Mutating a nanobody against a DUF2442 protein

The target is a DUF2442 domain-containing protein from Chitinophagaceae.

Target sequence: MQFPKIISVEALQKYKLNLLFSDGTEGVYDVEDIAGKGVFKIWDVDENFFKVFINRESGAISWPGEIDIDTINAYCTIKKISPENCFQKQVKYAADQ

Starting nanobody, numbered sequentially rather than by an antibody scheme: QVQLVESGGGLVQPGGSLRLSCAASRSISSIFRVGWYRQAPGKERESVASHIRGRPPRYADSVKGRFTISRDNAKNTVYLQMNSLKPEDTAVYYCTTREDEGGPPSWGQGTQVTVSS

The predicted pose of the binder on its target:
């Protein structure tokens, strides 16, 4: 099974997201490093950043226009888990769920 | 789609209080998350308070201890009690909801709060 599912996403302000996962993990995920780049330029138009949601099919953190970001990296960033260990934890959760 | 209508804004002196209301077009007992945002002129929109059903409310650091979010399921209304108001709290306040986990938000039209002598 993948990492715990995201059950809540809220844009706090540009470019910070508050994320809550099914295992109770909650924290702020900052995406300023990709803001203004490529497809993410849309975040600076109107209030599009605040239209964030979770795509039910993919489980991705998404915006209108088929724009999304990775949830695995978000989870591991909040938990302060290295990329290497993050991959191993994903396999462990998949085996249990 | 849930329709949201905010009310209760107005002009108030520093140190004063206001209670904002957000009337929903459907039962809020089925709504996963409710929240309040604000946007001052020339500033970016920011979250002020949010409440996920069954969990403690969350507040922005700038309003913690002064603002309280609550729900009244019988009246189908979300509230924001604002105490010890400061000029920095001057903004348009928006109510928002997410009916389901992770679903797209619904937004109200906003209500103006002005804190000034």
């Amino acid at each position: 099974m993948q990492f715990p599912k995201i059950i809540s996403v809220e844009a706090l302000q540009k470019y910070k997201l508050n994320l809550l996962f099914s295992d109770g993990t909650e924290g702020v995920y900052d995406v300023e490093d990709i803001a203004g780049k490529g497809v993410f330029k849309i975040w600076d138009v109107d209030e599009n950043f605040f239209k964030v949601f979770i795509n039910r099919e993919s489980g991705a953190i998404s915006w209108p226009g088929e724009i999304d970001i990775d949830t695995i990296n978000a989870y591991c960033t909040i938990k302060k888990i290295s990329p290497e260990n993050c991959f191993q934890k994903q396999v462990k959760y998949a085996a249990d769920q | 789609q849930v329709q949201l209508v905010e009310s209760g804004g107005g002009l108030v002196q520093p140190g004063g209080s206001l209670r904002l209301s957000c009337a929903a077009s459907r039962s809020i007992s089925s709504i996963f998350r409710v929240g309040w945002y604000r946007q001052a002129p020339g500033k970016e929109r920011e979250s002020v308070a949010s409440h996920i059903r069954g969990r403690p409310p969350r507040y922005a650091d700038s309003v913690k201890g002064r603002f309280t979010i609550s729900r009244d399921n019988a009246k189908n209304t979300v509230y924001l009690q604002m105490n010890s108001l400061k000029p920095e709290d001057t903004a348009v306040y928006y109510c928002t909801t997410r009916e389901d986990e992770g679903g797209p938000p619904s937004w109200g039209q906003g209500t103006q709060v002005t804190v000034s002598s």

All structures and outcomes here were computed, so every statement about binding is a prediction drawn from a modeled interface, not a measurement.

1. The first candidate combined F32Y in the nanobody's CDR1 with P105A in CDR3. F32 had rested against the target's I7 and S8, and P105 against its K51. Predicted binding was greatly reduced. No reliable pose emerged, so the loss could not be traced to particular contacts.

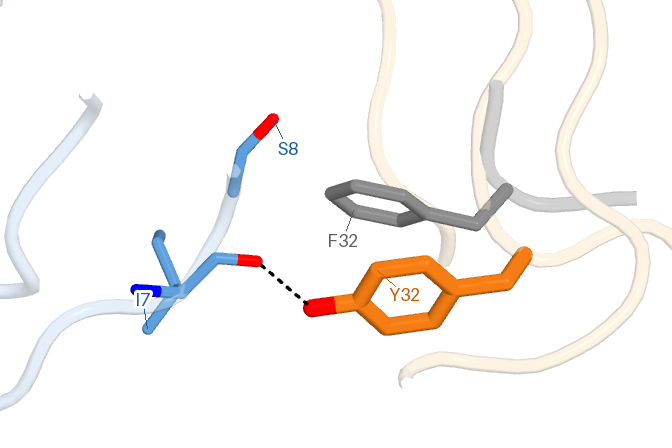
F32Y near the target's I7 and S8, with the old side chain gray, the new one orange and target residues blue. Dashes in these pictures mark polar contacts in a single prediction; the text follows the consensus of the predictions, so the two can differ.

2. R58K in CDR2 was paired with D100L in CDR3. R58 had touched the target's N18 and formed a salt bridge with E26, while D100 had one with the target's R56. The pair reduced predicted binding. K58 kept its bridge but left N18, and L100 only grazed R56; either loss may have mattered.

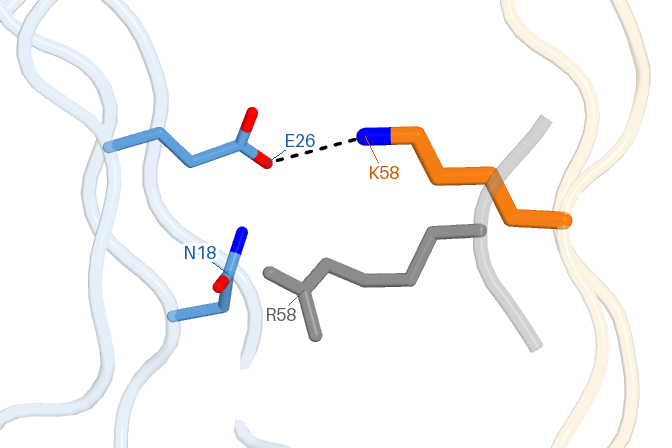
R58K beside the target's N18 and E26.

3. F32Y was tried alone, adding a hydroxyl to the ring that lay on the target's I7 and S8. Predicted binding was reduced. Y32 hardly reached either residue, suggesting that the longer, more polar ring fitted this strand less well.

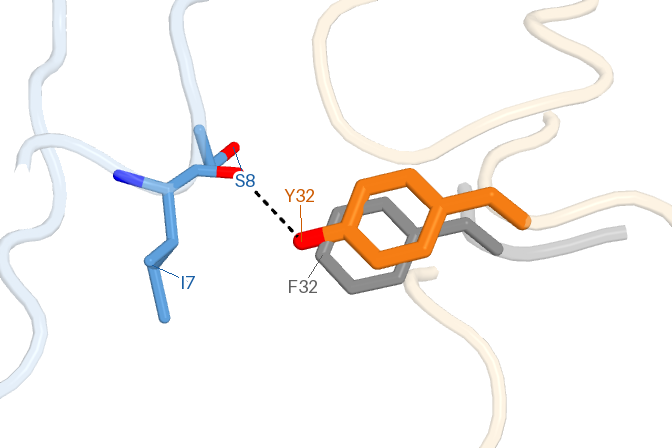
F32Y with the target's I7 and S8.

4. F32K replaced the same ring, and G102D changed a CDR3 glycine whose backbone hydrogen-bonded to that of the target's I54. Predicted binding was essentially unchanged, and the starting design stayed in place. K32 hydrogen-bonded to the backbone of the target's I7, D102 formed a salt bridge with its R56, and the nanobody's E101 took over the I54 bond. Gains and losses may have balanced.

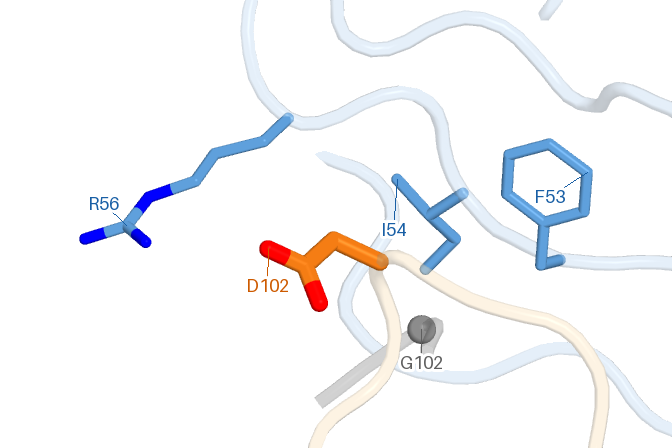
G102D near the target's F53, I54 and R56, with the old binder laid onto the new pose.

5. D100Y put an aromatic ring in place of the aspartate that paired with the target's R56. Predicted binding improved, making this the best design so far. Y100 lay against R56 without a salt bridge. Aromatic rings can pack well against arginine, which may have outweighed the lost charge pair.

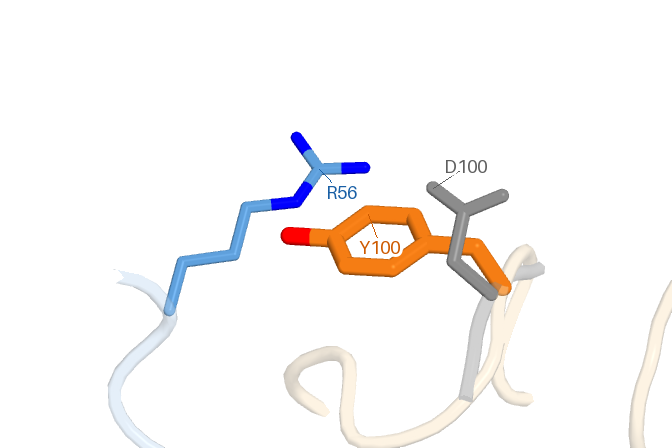
D100Y beside the target's R56.

6. With Y100 carried forward, E101I changed a CDR3 glutamate that leaned on the target's I7. This reduced predicted binding. The nanobody adopted a different pose, with I101 against the target's Q13 and K16, so the result said little about isoleucine at the original site.

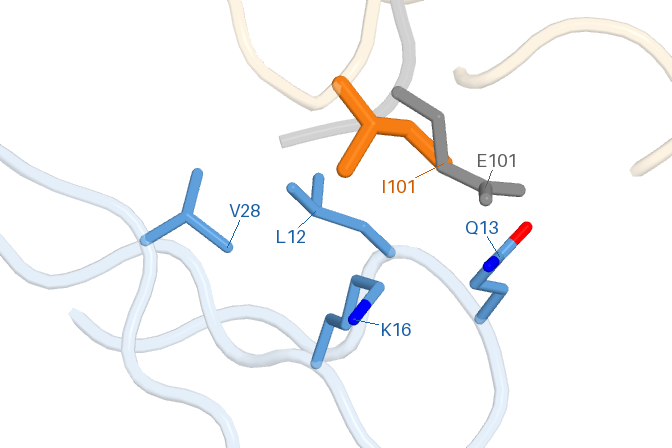
E101I with the target's L12, Q13, K16 and V28, the old binder laid onto the new pose.

7. R33N in CDR1, I52D in CDR2 and G102M came together. R33 had hydrogen-bonded to the target's S8 and formed a salt bridge with E10, I52 had brushed its S8 and L20, and G102 had held the I54 backbone. Predicted binding was sharply reduced. Without a dependable pose, the cause remained unclear.

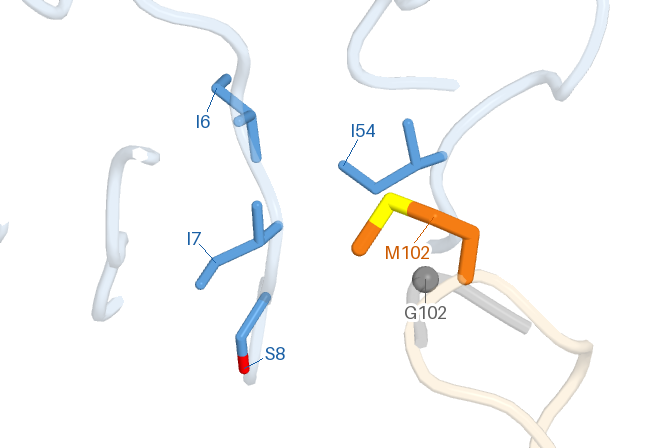
G102M near the target's I6, I7, S8 and I54, with the variant laid onto the earlier design's pose.

8. R55K changed a CDR2 arginine resting on the target's L20, while G102P replaced the glycine bonded to its I54. The reduction in predicted binding was large. K55 still met L20, but P102 lay against the target's R56, and the I54 bond was gone. Proline has no backbone NH and restricts a loop's shape, a plausible cause, though it was not tested alone.

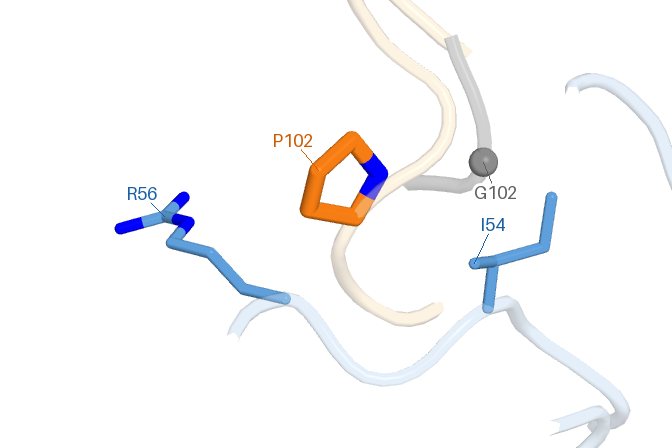
G102P with the target's I54 and R56, the old binder laid onto the new pose.

9. R98K and P105A both altered CDR3. R98 had hydrogen-bonded to the backbone of the target's V9 and V52, and P105 had rested on its K51. Predicted binding was heavily reduced. K98 made only glancing contact, A105 made no lasting one, and the nanobody's R33 lost its salt bridge. The loop may have lost support at both positions.

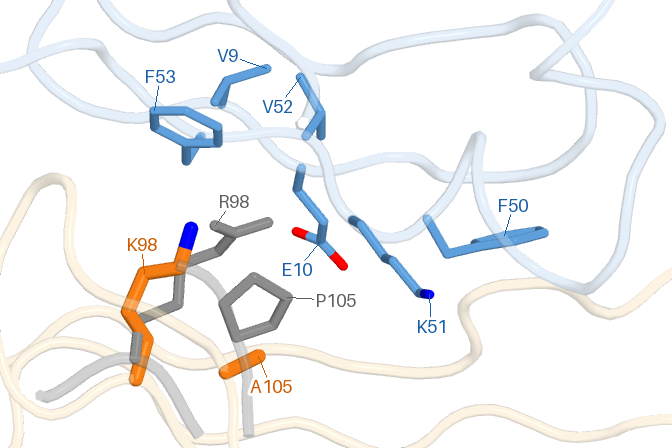
R98K and P105A among the target's V9, E10, F50, K51, V52 and F53.

10. R33K, R55K and R58H exchanged arginines for other basic residues. R33 had engaged the target's S8 and E10, R55 its L20, and R58 had skimmed E10 and L12. Together they reduced predicted binding. K33 kept the E10 salt bridge but not the S8 bond, while K55 and H58 had no stable contact, perhaps for lack of arginine's reach.

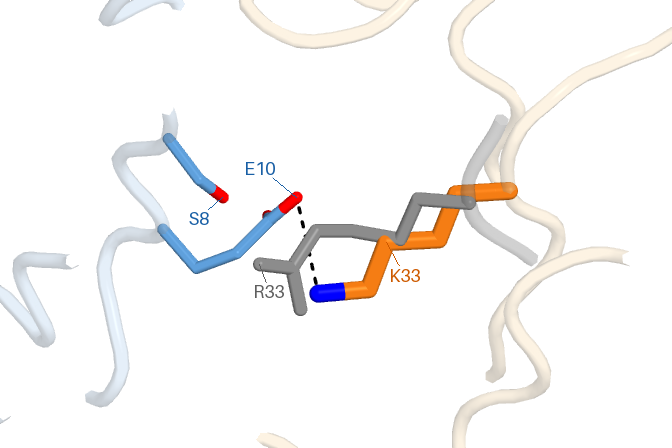
R33K beside the target's S8 and E10.

11. Y100W enlarged the ring lying on the target's R56. Predicted binding was reduced. W100 still packed against R56, so the contacts offered no explanation.

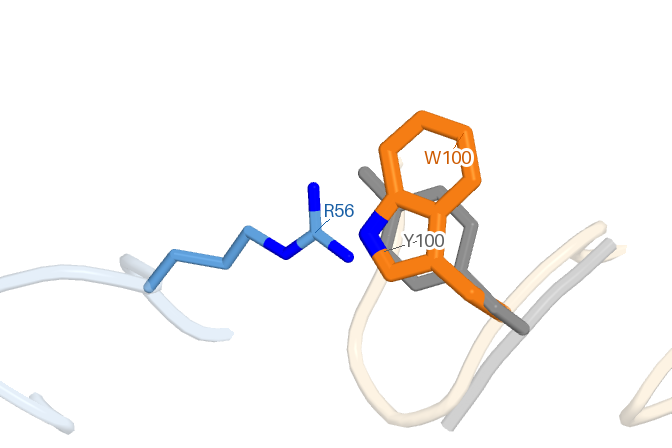
Y100W next to the target's R56.

12. V34I changed a CDR1 residue with no regular target contact, and E101Y replaced the glutamate on the target's I7. Predicted binding came out far reduced. I34 stayed off the target, while Y101 left I7 and barely reached R56. The ring may have been too bulky there, though V34I could also have disturbed the nanobody.

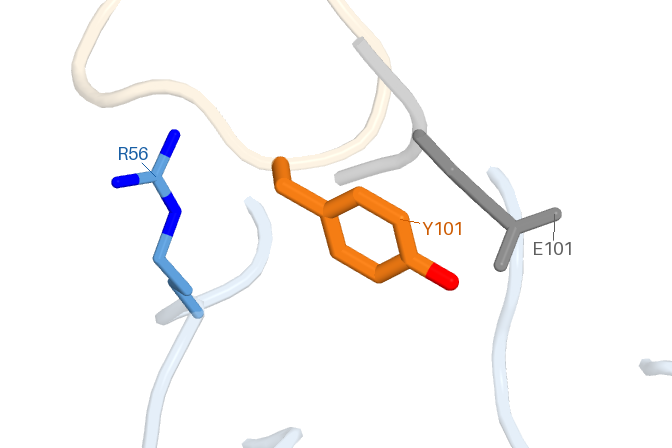
E101Y near the target's R56, with the old binder laid onto the new pose.

13. P104F replaced a CDR3 proline that only brushed the target's F53. The mutation reduced predicted binding. F104 touched the target's K51, F53 and P64, but the framework's W107 lost contact with the target's F50. The new packing may have come at the cost of the loop's shape and that neighboring contact.

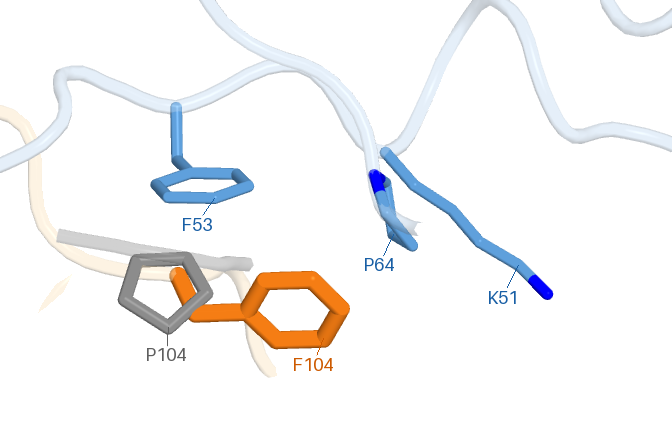
P104F among the target's K51, F53 and P64.

14. F32H and E101S changed residues that rested on the target's S8 and I7, respectively. Predicted binding was reduced. H32 lost steady contact, and S101 hydrogen-bonded to the I7 backbone, which apparently did not make up for the lost packing.

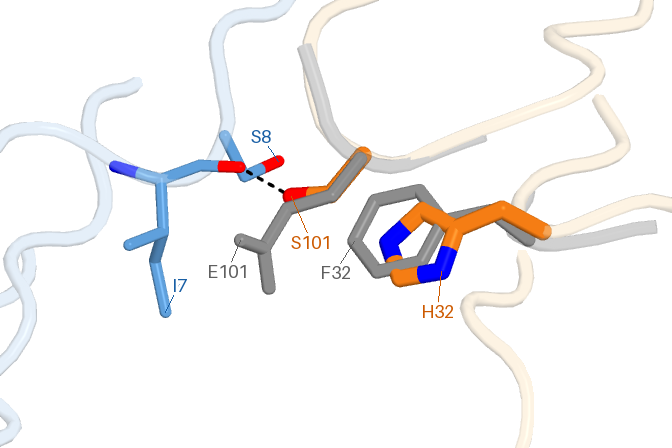
E101S and F32H beside the target's I7 and S8.

15. R55F was combined with T96K and G103V in CDR3. R55 had lain on the target's L20, T96 had no consistent contact, and G103 had grazed the target's F53. Predicted binding was severely reduced. The pose was too uncertain to show which mutation was responsible.

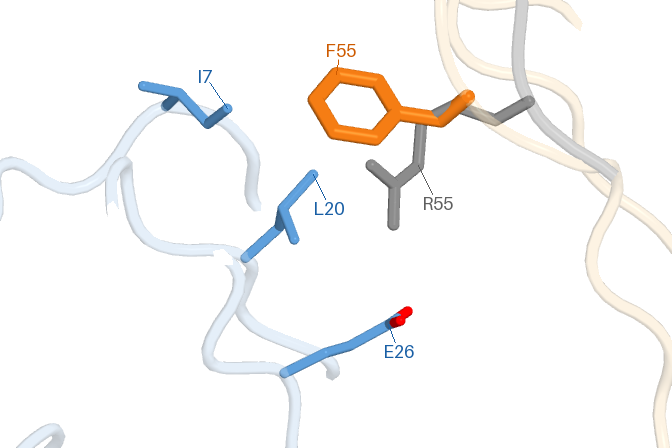
R55F with the target's I7, L20 and E26.

16. R98Q and G102Y replaced the residues that hydrogen-bonded to the target's backbone, R98 at V9 and V52 and G102 at I54. Predicted binding improved, and this became the best design so far. Q98 scarcely touched V9, but Y102 packed against I54 and R56, and the nanobody's G103 picked up the I54 backbone bond. Adding a ring while keeping that bond may have helped, although neither mutation was isolated.

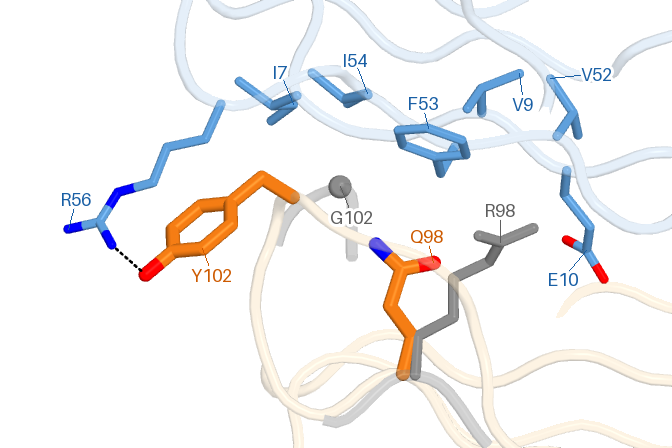
G102Y and R98Q among the target's I7, V9, E10, V52, F53, I54 and R56.

17. On the design carrying Q98, Y100 and Y102, S50M in CDR2 was paired with E101L. S50 had hydrogen-bonded to the target's E10, while E101 now only skimmed its I7 and I54. Predicted binding was strongly reduced. L101 packed against I7 and M50 against E10. Replacing a hydroxyl beside that charged group with a larger, nonpolar side chain may have been the costly step.

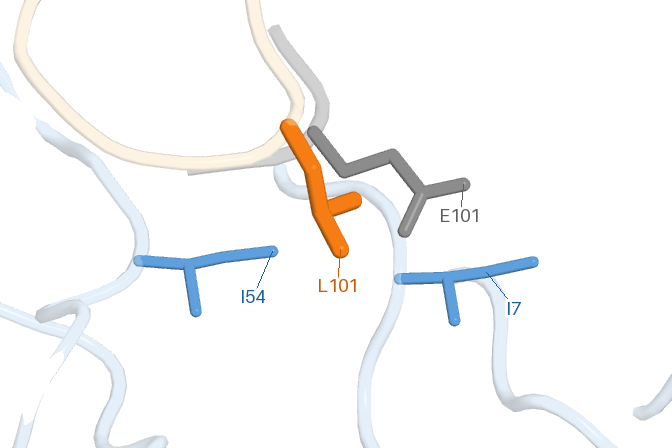
E101L beside the target's I7 and I54.

18. R33I, Y100D and E101I were made together. R33 had hydrogen-bonded to the target's S8 and V9 backbone and touched E10, Y100 no longer had a steady contact, and E101 lightly met the target's I7 and I54. Predicted binding improved, and all three were kept. I33 rested on E10, and D100 barely reached the target's R56. I101 packed against I7 and I54 and took over the I54 backbone bond. Its branched, nonpolar side chain plausibly suited those isoleucines, but E101I alone had reduced predicted binding in candidate 6, so any benefit probably depended on the surrounding mutations.

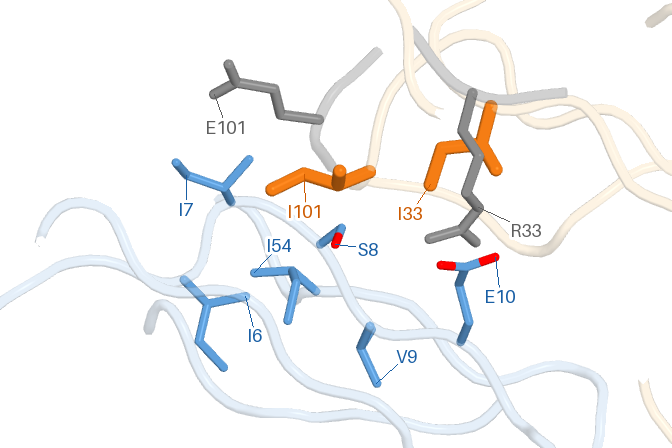
E101I and R33I with the target's I6, I7, S8, V9, E10 and I54.

Candidate 18 was the best design overall, with a confidently modeled interface and greatly improved predicted binding over the start. It carried R33I, R98Q, E101I and G102Y, with position 100 back at aspartate.

Final sequence: QVQLVESGGGLVQPGGSLRLSCAASRSISSIFIVGWYRQAPGKERESVASHIRGRPPRYADSVKGRFTISRDNAKNTVYLQMNSLKPEDTAVYYCTTQEDIYGPPSWGQGTQVTVSS

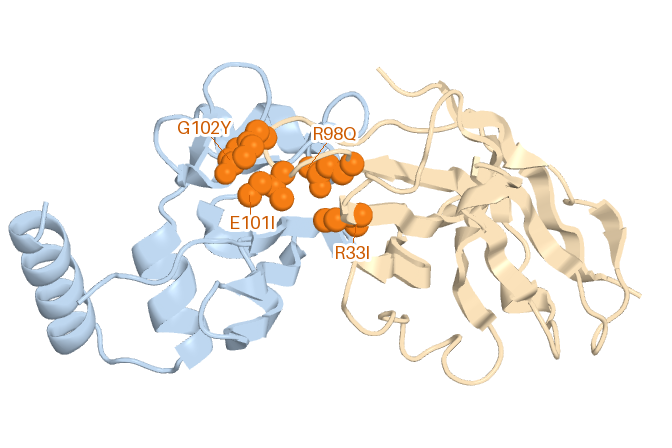
The final complex, with the target pale blue, the binder pale orange and side chains that differ from the start as orange spheres.

The predictions favored a binder that covered the target's I7, I54 and R56 with nonpolar and aromatic side chains, here F32, I101 and Y102. They also favored a CDR3 backbone hydrogen bond to the target's I54, which every improved design kept, through position 102, 103 or 101. Prolines at 104 and 105 covered the target's K51 and F53.

The target's acidic residues were met by polar partners: S50 and R58 at E10, and R55 at E26, where the arginine also lay on L20. The framework contributed too, though it was never mutated. Y37, R45 and W107 packed against the target's F50, Y37 and S47 hydrogen-bonded to its A11 and L12 backbone, and E44 paired with its K14.

The predictions argued against tyrosine at 32, tryptophan at 100 and phenylalanine at 104. Less certainly, since these came in combinations, they disfavored proline at 102, alanine at 105, methionine at 50 and replacing R55 or R58. Arginines at 33 and 98 were replaceable in the right company, and extra contacts alone did not ensure improved predicted binding.